Researcher: This site on bacterial thioredoxin is mostly nonpolar, made largely of prolines, glycines and aliphatic side chains, with a methionine and little charge. How does a minibinder cover such a surface while satisfying the backbone and basic groups within it?

The target sequence is: MANQDDSQPIDISDETFEAEVLESTKPVVVDFWAPWCGPCRMIAPALKELAQEYEGRLRVAKLNTDENQEVAMQYGIMGIPTMIFFHDGEEVDRIVGALPKPALKSRFDSVLNQFEETGASA

The starting binder, of 85 residues, is: SPNFPMSPEHRRLYDRWRRMLRFMREQGVSPVVLETFEGFAQYFEDPDVDLDSLDEMLLEFVAEVFGLSPSDFESFEELQDYLIQ

Here is the predicted structure of the unmutated complex.
Amino acid sequence: MANQDDSQPIDISDETFEAEVLESTKPVVVDFWAPWCGPCRMIAPALKELAQEYEGRLRVAKLNTDENQEVAMQYGIMGIPTMIFFHDGEEVDRIVGALPKPALKSRFDSVLNQFEETGASA
Amino acid sequence: SPNFPMSPEHRRLYDRWRRMLRFMREQGVSPVVLETFEGFAQYFEDPDVDLDSLDEMLLEFVAEVFGLSPSDFESFEELQDYLIQ
Repeated sequence: MANQDDSQPIDISDETFEAEVLESTKPVVVDFWAPWCGPCRMIAPALKELAQEYEGRLRVAKLNTDENQEVAMQYGIMGIPTMIFFHDGEEVDRIVGALPKPALKSRFDSVLNQFEETGASA
Repeated sequence: SPNFPMSPEHRRLYDRWRRMLRFMREQGVSPVVLETFEGFAQYFEDPDVDLDSLDEMLLEFVAEVFGLSPSDFESFEELQDYLIQ
């Protein structure tokens, strides 16, 4: 299903990464995951909730590393889950491993606070 | 604590998580790390939680905290026995 709902994580691929992540006008967090990864599945509900909570401020994207190896190789993904935050086409933070939702939310807020400060000066 | 009868496997992991949290406090682990580790409590509140995946998450988190490789251990319980025993 094409992801037309910004309140949900969007599925991306090696082919759509540039358009959906690097060219995004909003910050994007990319969740590098795979179906066999238990911890990846355990944080998936938290990522769904965060996508809804941050609608319009930050996009949550998911990249299945079993089906898409090029971006994962490019960004040096050595273990999953790994989440990389992008702003204006640049990596600005990364989380290696699974964390509980409050810790994920704190990292989301940290990235957005940097962006909101910059936006205020524009 | 969870508000349901835990299976023996669930209780074993829960008790080990609590023991590790106490150990981390005794070792002077930073408040941010402690708060994050305390956040795993939310997973123990689900009676249907995937205990194998939760063990893996705990192993990976704690190994990083103490500068160890999670691949050197088969489980969180093994890592904890190494650190505390």

Modeller: It uses two helices. From binder helix 2, Phe40 meets target Pro100 and Tyr43 meets target Met42. From helix 3, Ser53, Leu54, Glu56, Met57 and Phe61 together cover target Gly38, Pro39, Met42, Ala98 and Leu99. Between the helices, binder Asp50 forms a salt bridge with target Arg41. All structures and binding effects here, however plausible, are computed rather than measured.

Researcher: What happens in the first round, with Glu56→Val and Met57→Asn in the binder?

Modeller: Predicted binding is greatly reduced. In the starting design, both residues touch target Pro39, and Met57 also reaches target Met42 and Ala98. The variant has no reliable bound arrangement. Short, polar asparagine probably suits that nonpolar patch poorly, but the effects of the two replacements cannot be separated. The start remains our reference, the best design so far, on which each round builds.

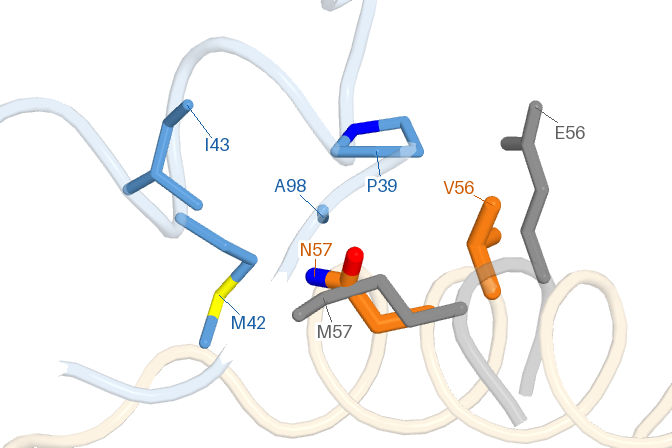
Met57→Asn and Glu56→Val near target Pro39, Met42, Ile43 and Ala98, with old side chains gray, new ones orange and target residues blue. Only one of the repeated predictions is pictured each time, with dashes for its possible hydrogen bonds; the discussion ignores those that don't recur across predictions.

Researcher: What about Asp50→Gly with Met57→His?

Modeller: The modelled interaction gets much weaker, and the binder cannot be placed with confidence. Glycine has no carboxylate to pair with target Arg41, and histidine puts a rigid, polar ring where flexible methionine lies against target Pro39, Met42 and Ala98. Either could be responsible, and neither is kept.

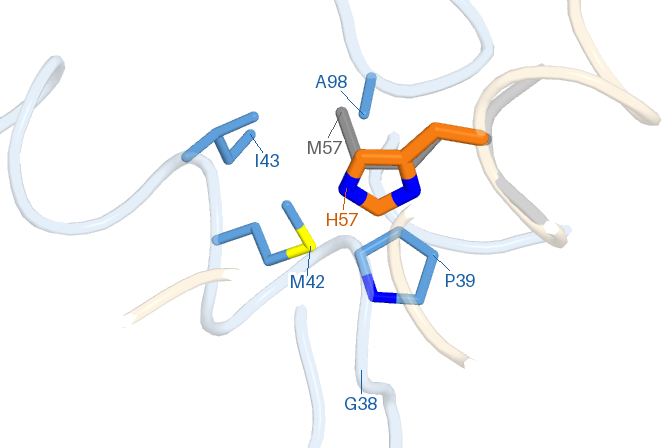
Met57→His, with the variant laid onto the earlier design's pose, near target Gly38, Pro39, Met42 and Ala98.

Researcher: How does Ser53→Ala in helix 3 fare?

Modeller: Predicted binding is improved. Alanine sits against target Gly38 and Met42, just as serine does. The likely advantage is that a methyl group fits this close, nonpolar contact without the cost of taking a hydroxyl out of water. Ala53 becomes part of the reference.

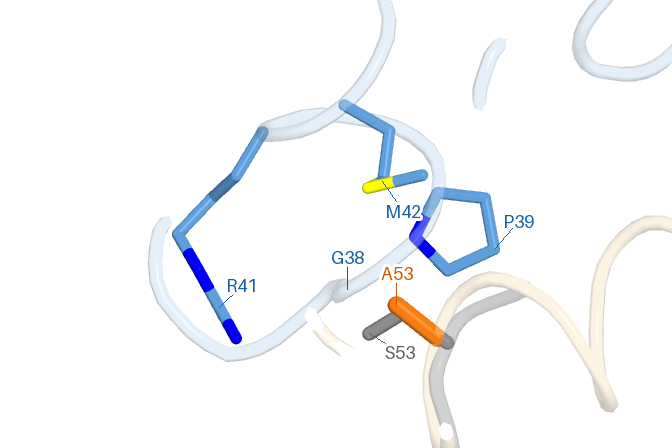
Ser53→Ala beside target Gly38, Pro39, Arg41 and Met42.

Researcher: And Met57→Leu on its own?

Modeller: It is predicted to impair binding severely. Leucine keeps target Pro39 and Ala98 but loses Met42. Elsewhere, binder Tyr43 leaves target Pro100 and binder Phe61 leaves target Leu99, while binder Thr36 and Phe40 take up those respective contacts. I infer that branched leucine cannot follow methionine's longer, slender path, so the interface shifts. Being hydrophobic is apparently not enough, and Met57 stays.

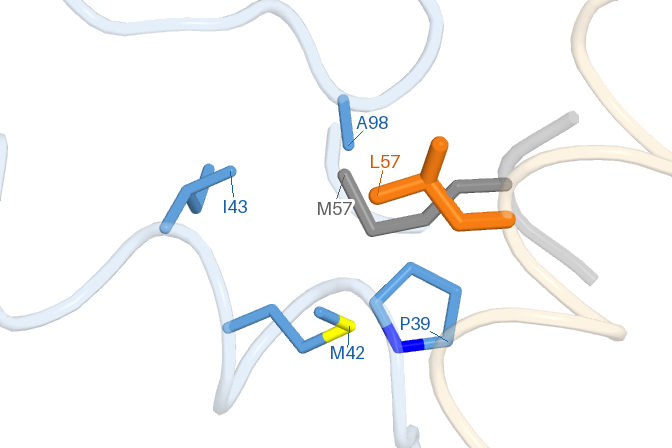
Met57→Leu among target Pro39, Met42, Ile43 and Ala98.

Researcher: What comes of Thr36→Ala together with Ala53→Ser?

Modeller: Predicted binding is reduced, so the reference holds. In helix 2, Thr36 only grazes target Leu99, Pro100 and Ala103, and alanine still brushes the latter two. Ser53 retains target Gly38 and Met42. Restoring its hydroxyl undoes the earlier gain and could explain the result, leaving the effect at position 36 uncertain.

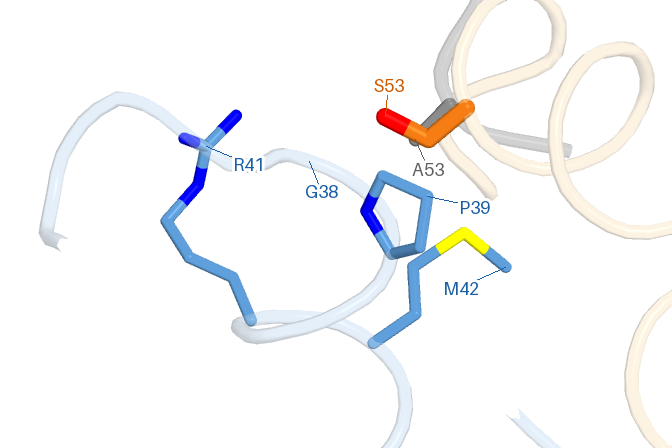
Ala53→Ser beside target Gly38, Pro39, Arg41 and Met42.

Researcher: What does Phe40→Tyr do in helix 2?

Modeller: Predicted binding is essentially unchanged. The ring still rests on target Pro100, and the added hydroxyl forms a hydrogen bond to the backbone of target Ala98. That bond may only repay the ones both groups give up with water. The reference keeps Phe40.

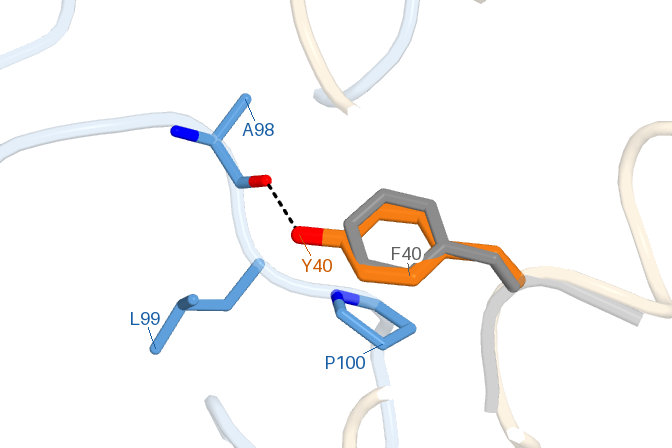
Phe40→Tyr with target Ala98, Leu99 and Pro100.

Researcher: And Phe40→Val?

Modeller: That is predicted to destabilize the complex greatly, and it is set aside. No dependable binding geometry emerges. Phenylalanine offers a broad aromatic face to the ring of target Pro100, a commonly favorable pairing, and valine is probably too small to stand in for it.

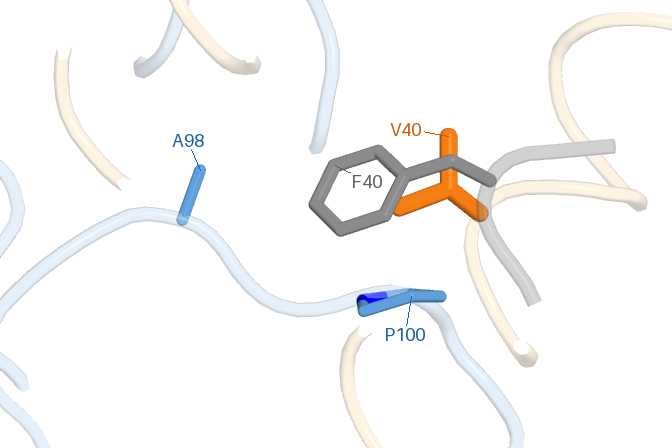
Phe40→Val with target Ala98 and Pro100.

Researcher: How about Tyr43→Leu combined with Glu56→Ile?

Modeller: The modelled interaction gets weaker. In the reference, Tyr43 spans target Met42 and Pro100, whereas leucine reaches only Met42. Ile56 touches target Pro39 as glutamate does. Losing the ring that links two parts of the site is a plausible cause, although removing the charge at position 56 may also matter. Both replacements are dropped.

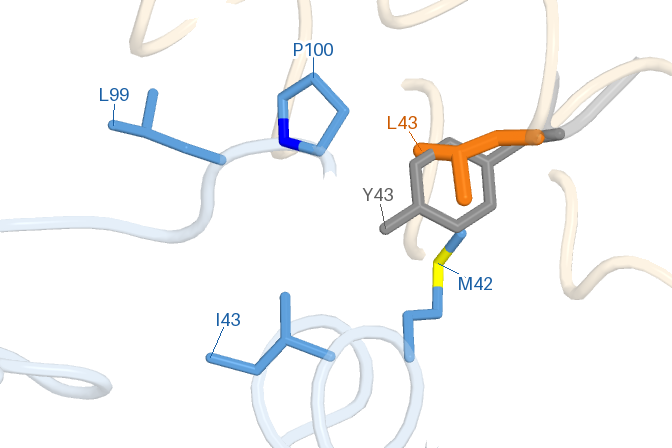
Tyr43→Leu near target Met42, Ile43, Leu99 and Pro100.

Researcher: What follows from Phe61→Ala in helix 3?

Modeller: Predicted binding is sharply reduced. Phe61 lies against target Leu99, while alanine makes no lasting contact with the target. A methyl group presumably leaves that leucine's hydrophobic surface partly uncovered, so Phe61 stays.

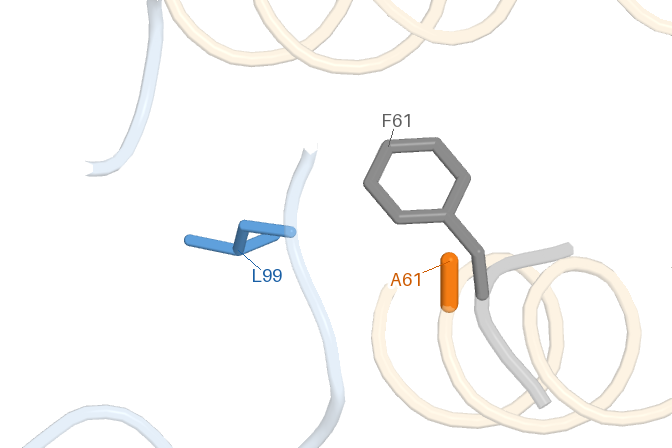
Phe61→Ala opposite target Leu99.

Researcher: And Asp50→Met, in the binder's loop?

Modeller: This replacement is predicted to impair binding and is not kept. Methionine lies along target Arg41, but the salt bridge is gone. With nothing else replaced, this suggests that pairing with the arginine's charge is worth more than nonpolar contact with its side chain.

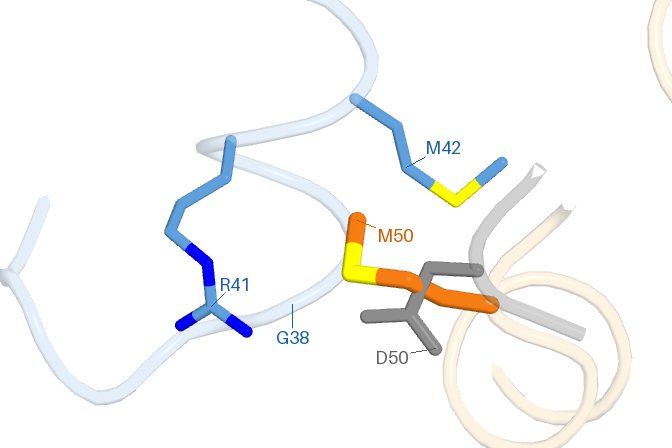
Asp50→Met near target Gly38, Arg41 and Met42.

Researcher: What happens with Gly39→His and Glu60→Met together?

Modeller: The modelled interaction gets stronger. Binder Gly39, in helix 2, hardly reaches target Pro100, but histidine settles against both Pro100 and Pro102. In helix 3, Glu60 has no persistent partner, whereas methionine covers target Gly97. A flat ring suits prolines, and glycine leaves room for a flexible side chain to approach the backbone. Either or both may supply the gain, and both enter the reference.

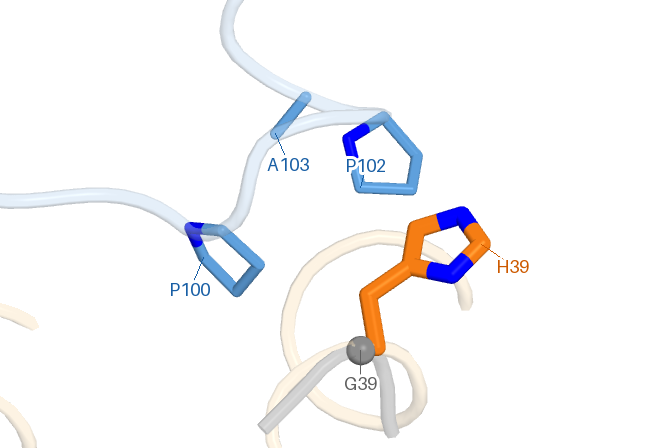
Gly39→His beside target Pro100, Pro102 and Ala103.

Researcher: What about Glu64→Gln, farther along helix 3?

Modeller: It is predicted to stabilize the complex. Glutamate only skims target Val96, a strand residue, while glutamine makes a hydrogen bond to its backbone. The two side chains have similar reach, but the amide can donate as well as accept hydrogen bonds and is easier to remove from water, which may explain the benefit. Gln64 is carried forward.

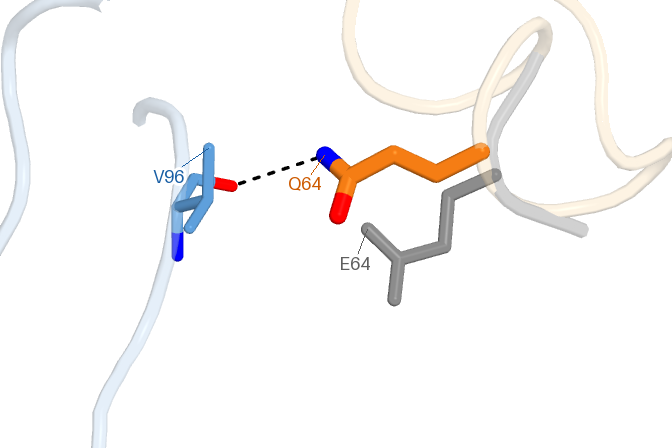
Glu64→Gln next to target Val96.

Researcher: How does the round with Asp50→Gly and Glu56→Lys turn out?

Modeller: Predicted binding is greatly reduced, with no trustworthy placement of the binder, and the reference stands. Glycine removes the partner of target Arg41 and may loosen the loop. Lysine reverses the charge beside target Pro39, possibly repelling that same arginine. Their separate contributions are unknown.

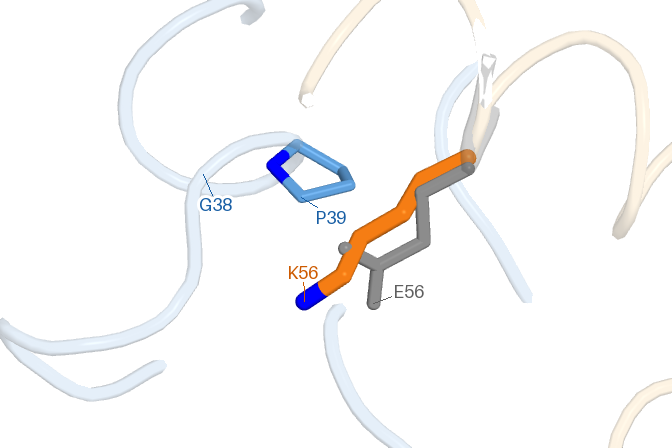
Glu56→Lys, with the variant laid onto the earlier design's pose, near target Gly38 and Pro39.

Researcher: And Phe40→Leu?

Modeller: The modelled interaction gets far weaker, and no convincing complex is available to inspect. Leucine is larger than valine, yet it too lacks a flat face for target Pro100. Since tyrosine is tolerated and both aliphatic residues fare badly, this position appears to need an aromatic ring. Phe40 remains.

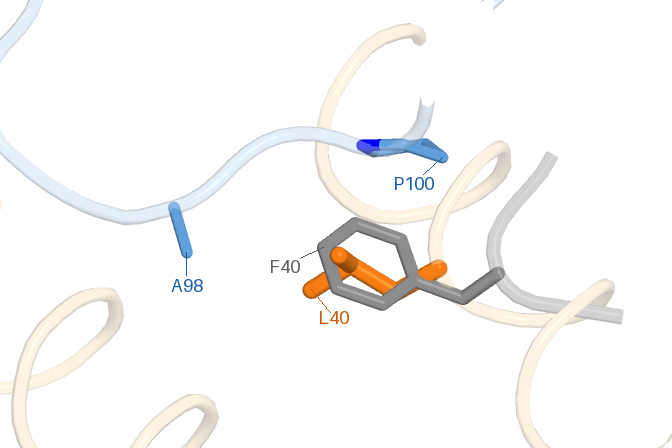
Phe40→Leu with target Ala98 and Pro100.

Researcher: What is the effect of Ala53→Met?

Modeller: It is predicted to destabilize the complex markedly. Methionine keeps target Gly38 and Met42 and adds Pro39, while binder Thr36 and Phe40 gain contact with target Leu99. However, binder Asp50 loses its salt bridge to target Arg41. The extra bulk probably shifts the binder out of its close fit, at a cost the added contacts do not cover. Ala53 is retained.

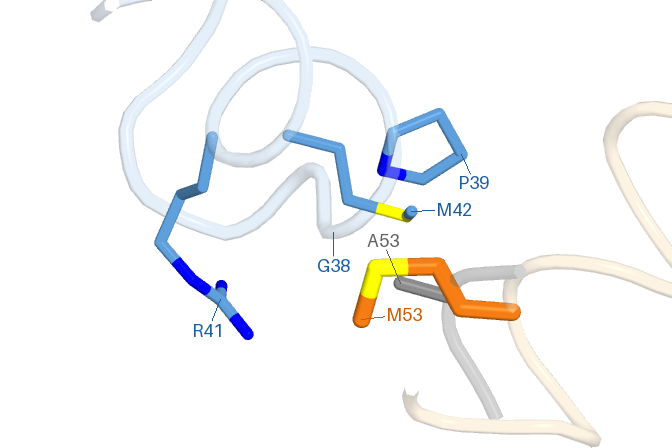
Ala53→Met beside target Gly38, Pro39, Arg41 and Met42.

Researcher: What about His39→Tyr with Phe61→Val?

Modeller: The pair is predicted to impair binding heavily, so neither is adopted. Tyr39 adds target Lys101 to the Pro100 and Pro102 that histidine covers, and Val61 touches target Pro100 instead of Leu99. Meanwhile binder Tyr43 loses target Pro100, binder Met57 loses target Pro39, and the salt bridge to target Arg41 breaks. Shortening Phe61 is a reasonable suspect, given the alanine result, but the larger ring at position 39 could also displace the binder.

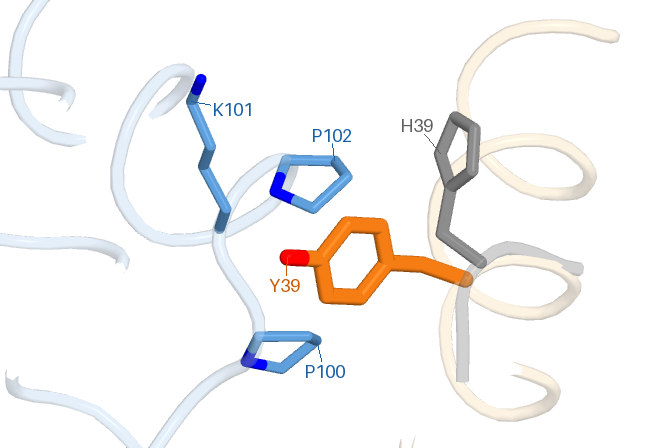
His39→Tyr, with the old binder laid onto the new pose, near target Pro100, Lys101 and Pro102.

Researcher: Which design ranks best overall?

Modeller: The one carrying Gly39→His, Ser53→Ala, Glu60→Met and Glu64→Gln. Its predicted binding is greatly improved over the start, and its interface is modelled with confidence.

Its sequence is: SPNFPMSPEHRRLYDRWRRMLRFMREQGVSPVVLETFEHFAQYFEDPDVDLDALDEMLLMFVAQVFGLSPSDFESFEELQDYLIQ

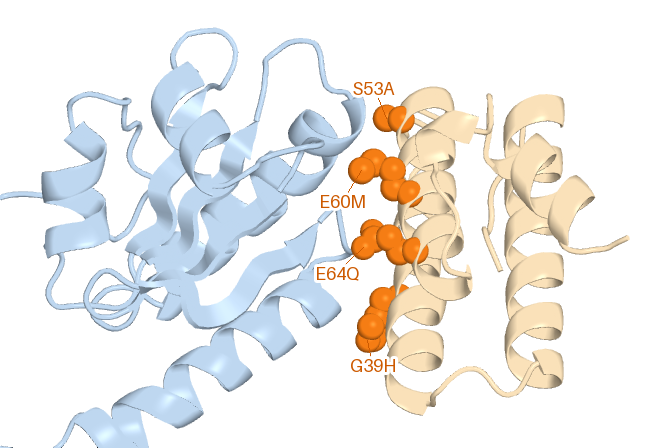
The whole final complex, with the target pale blue, the binder pale orange and side chains that differ from the start as orange spheres.

Researcher: So what does this target want from a binder?

Modeller: The predictions favor a closely fitted nonpolar core: an aromatic ring at binder position 40 on target Pro100, phenylalanine at 61 on target Leu99, and methionine at 57 across target Pro39, Met42 and Ala98. Position 53 does best small and nonpolar, as alanine. Binder Tyr43 and Glu56 look worth keeping, though neither is replaced alone, and Leu54, never varied, also rests on target Met42.

Around that core, they favor aspartate at 50 for target Arg41 and glutamine at 64 for the backbone of target Val96. Binder His39 and Met60, supported only as a pair, extend coverage to target Pro102 and Gly97. They argue against aliphatic residues at 40, leucine at 57, bulk at 53, a small side chain at 61 and loss of the charge at 50. Added contacts are not expected to help when they displace the ones already carrying the interface.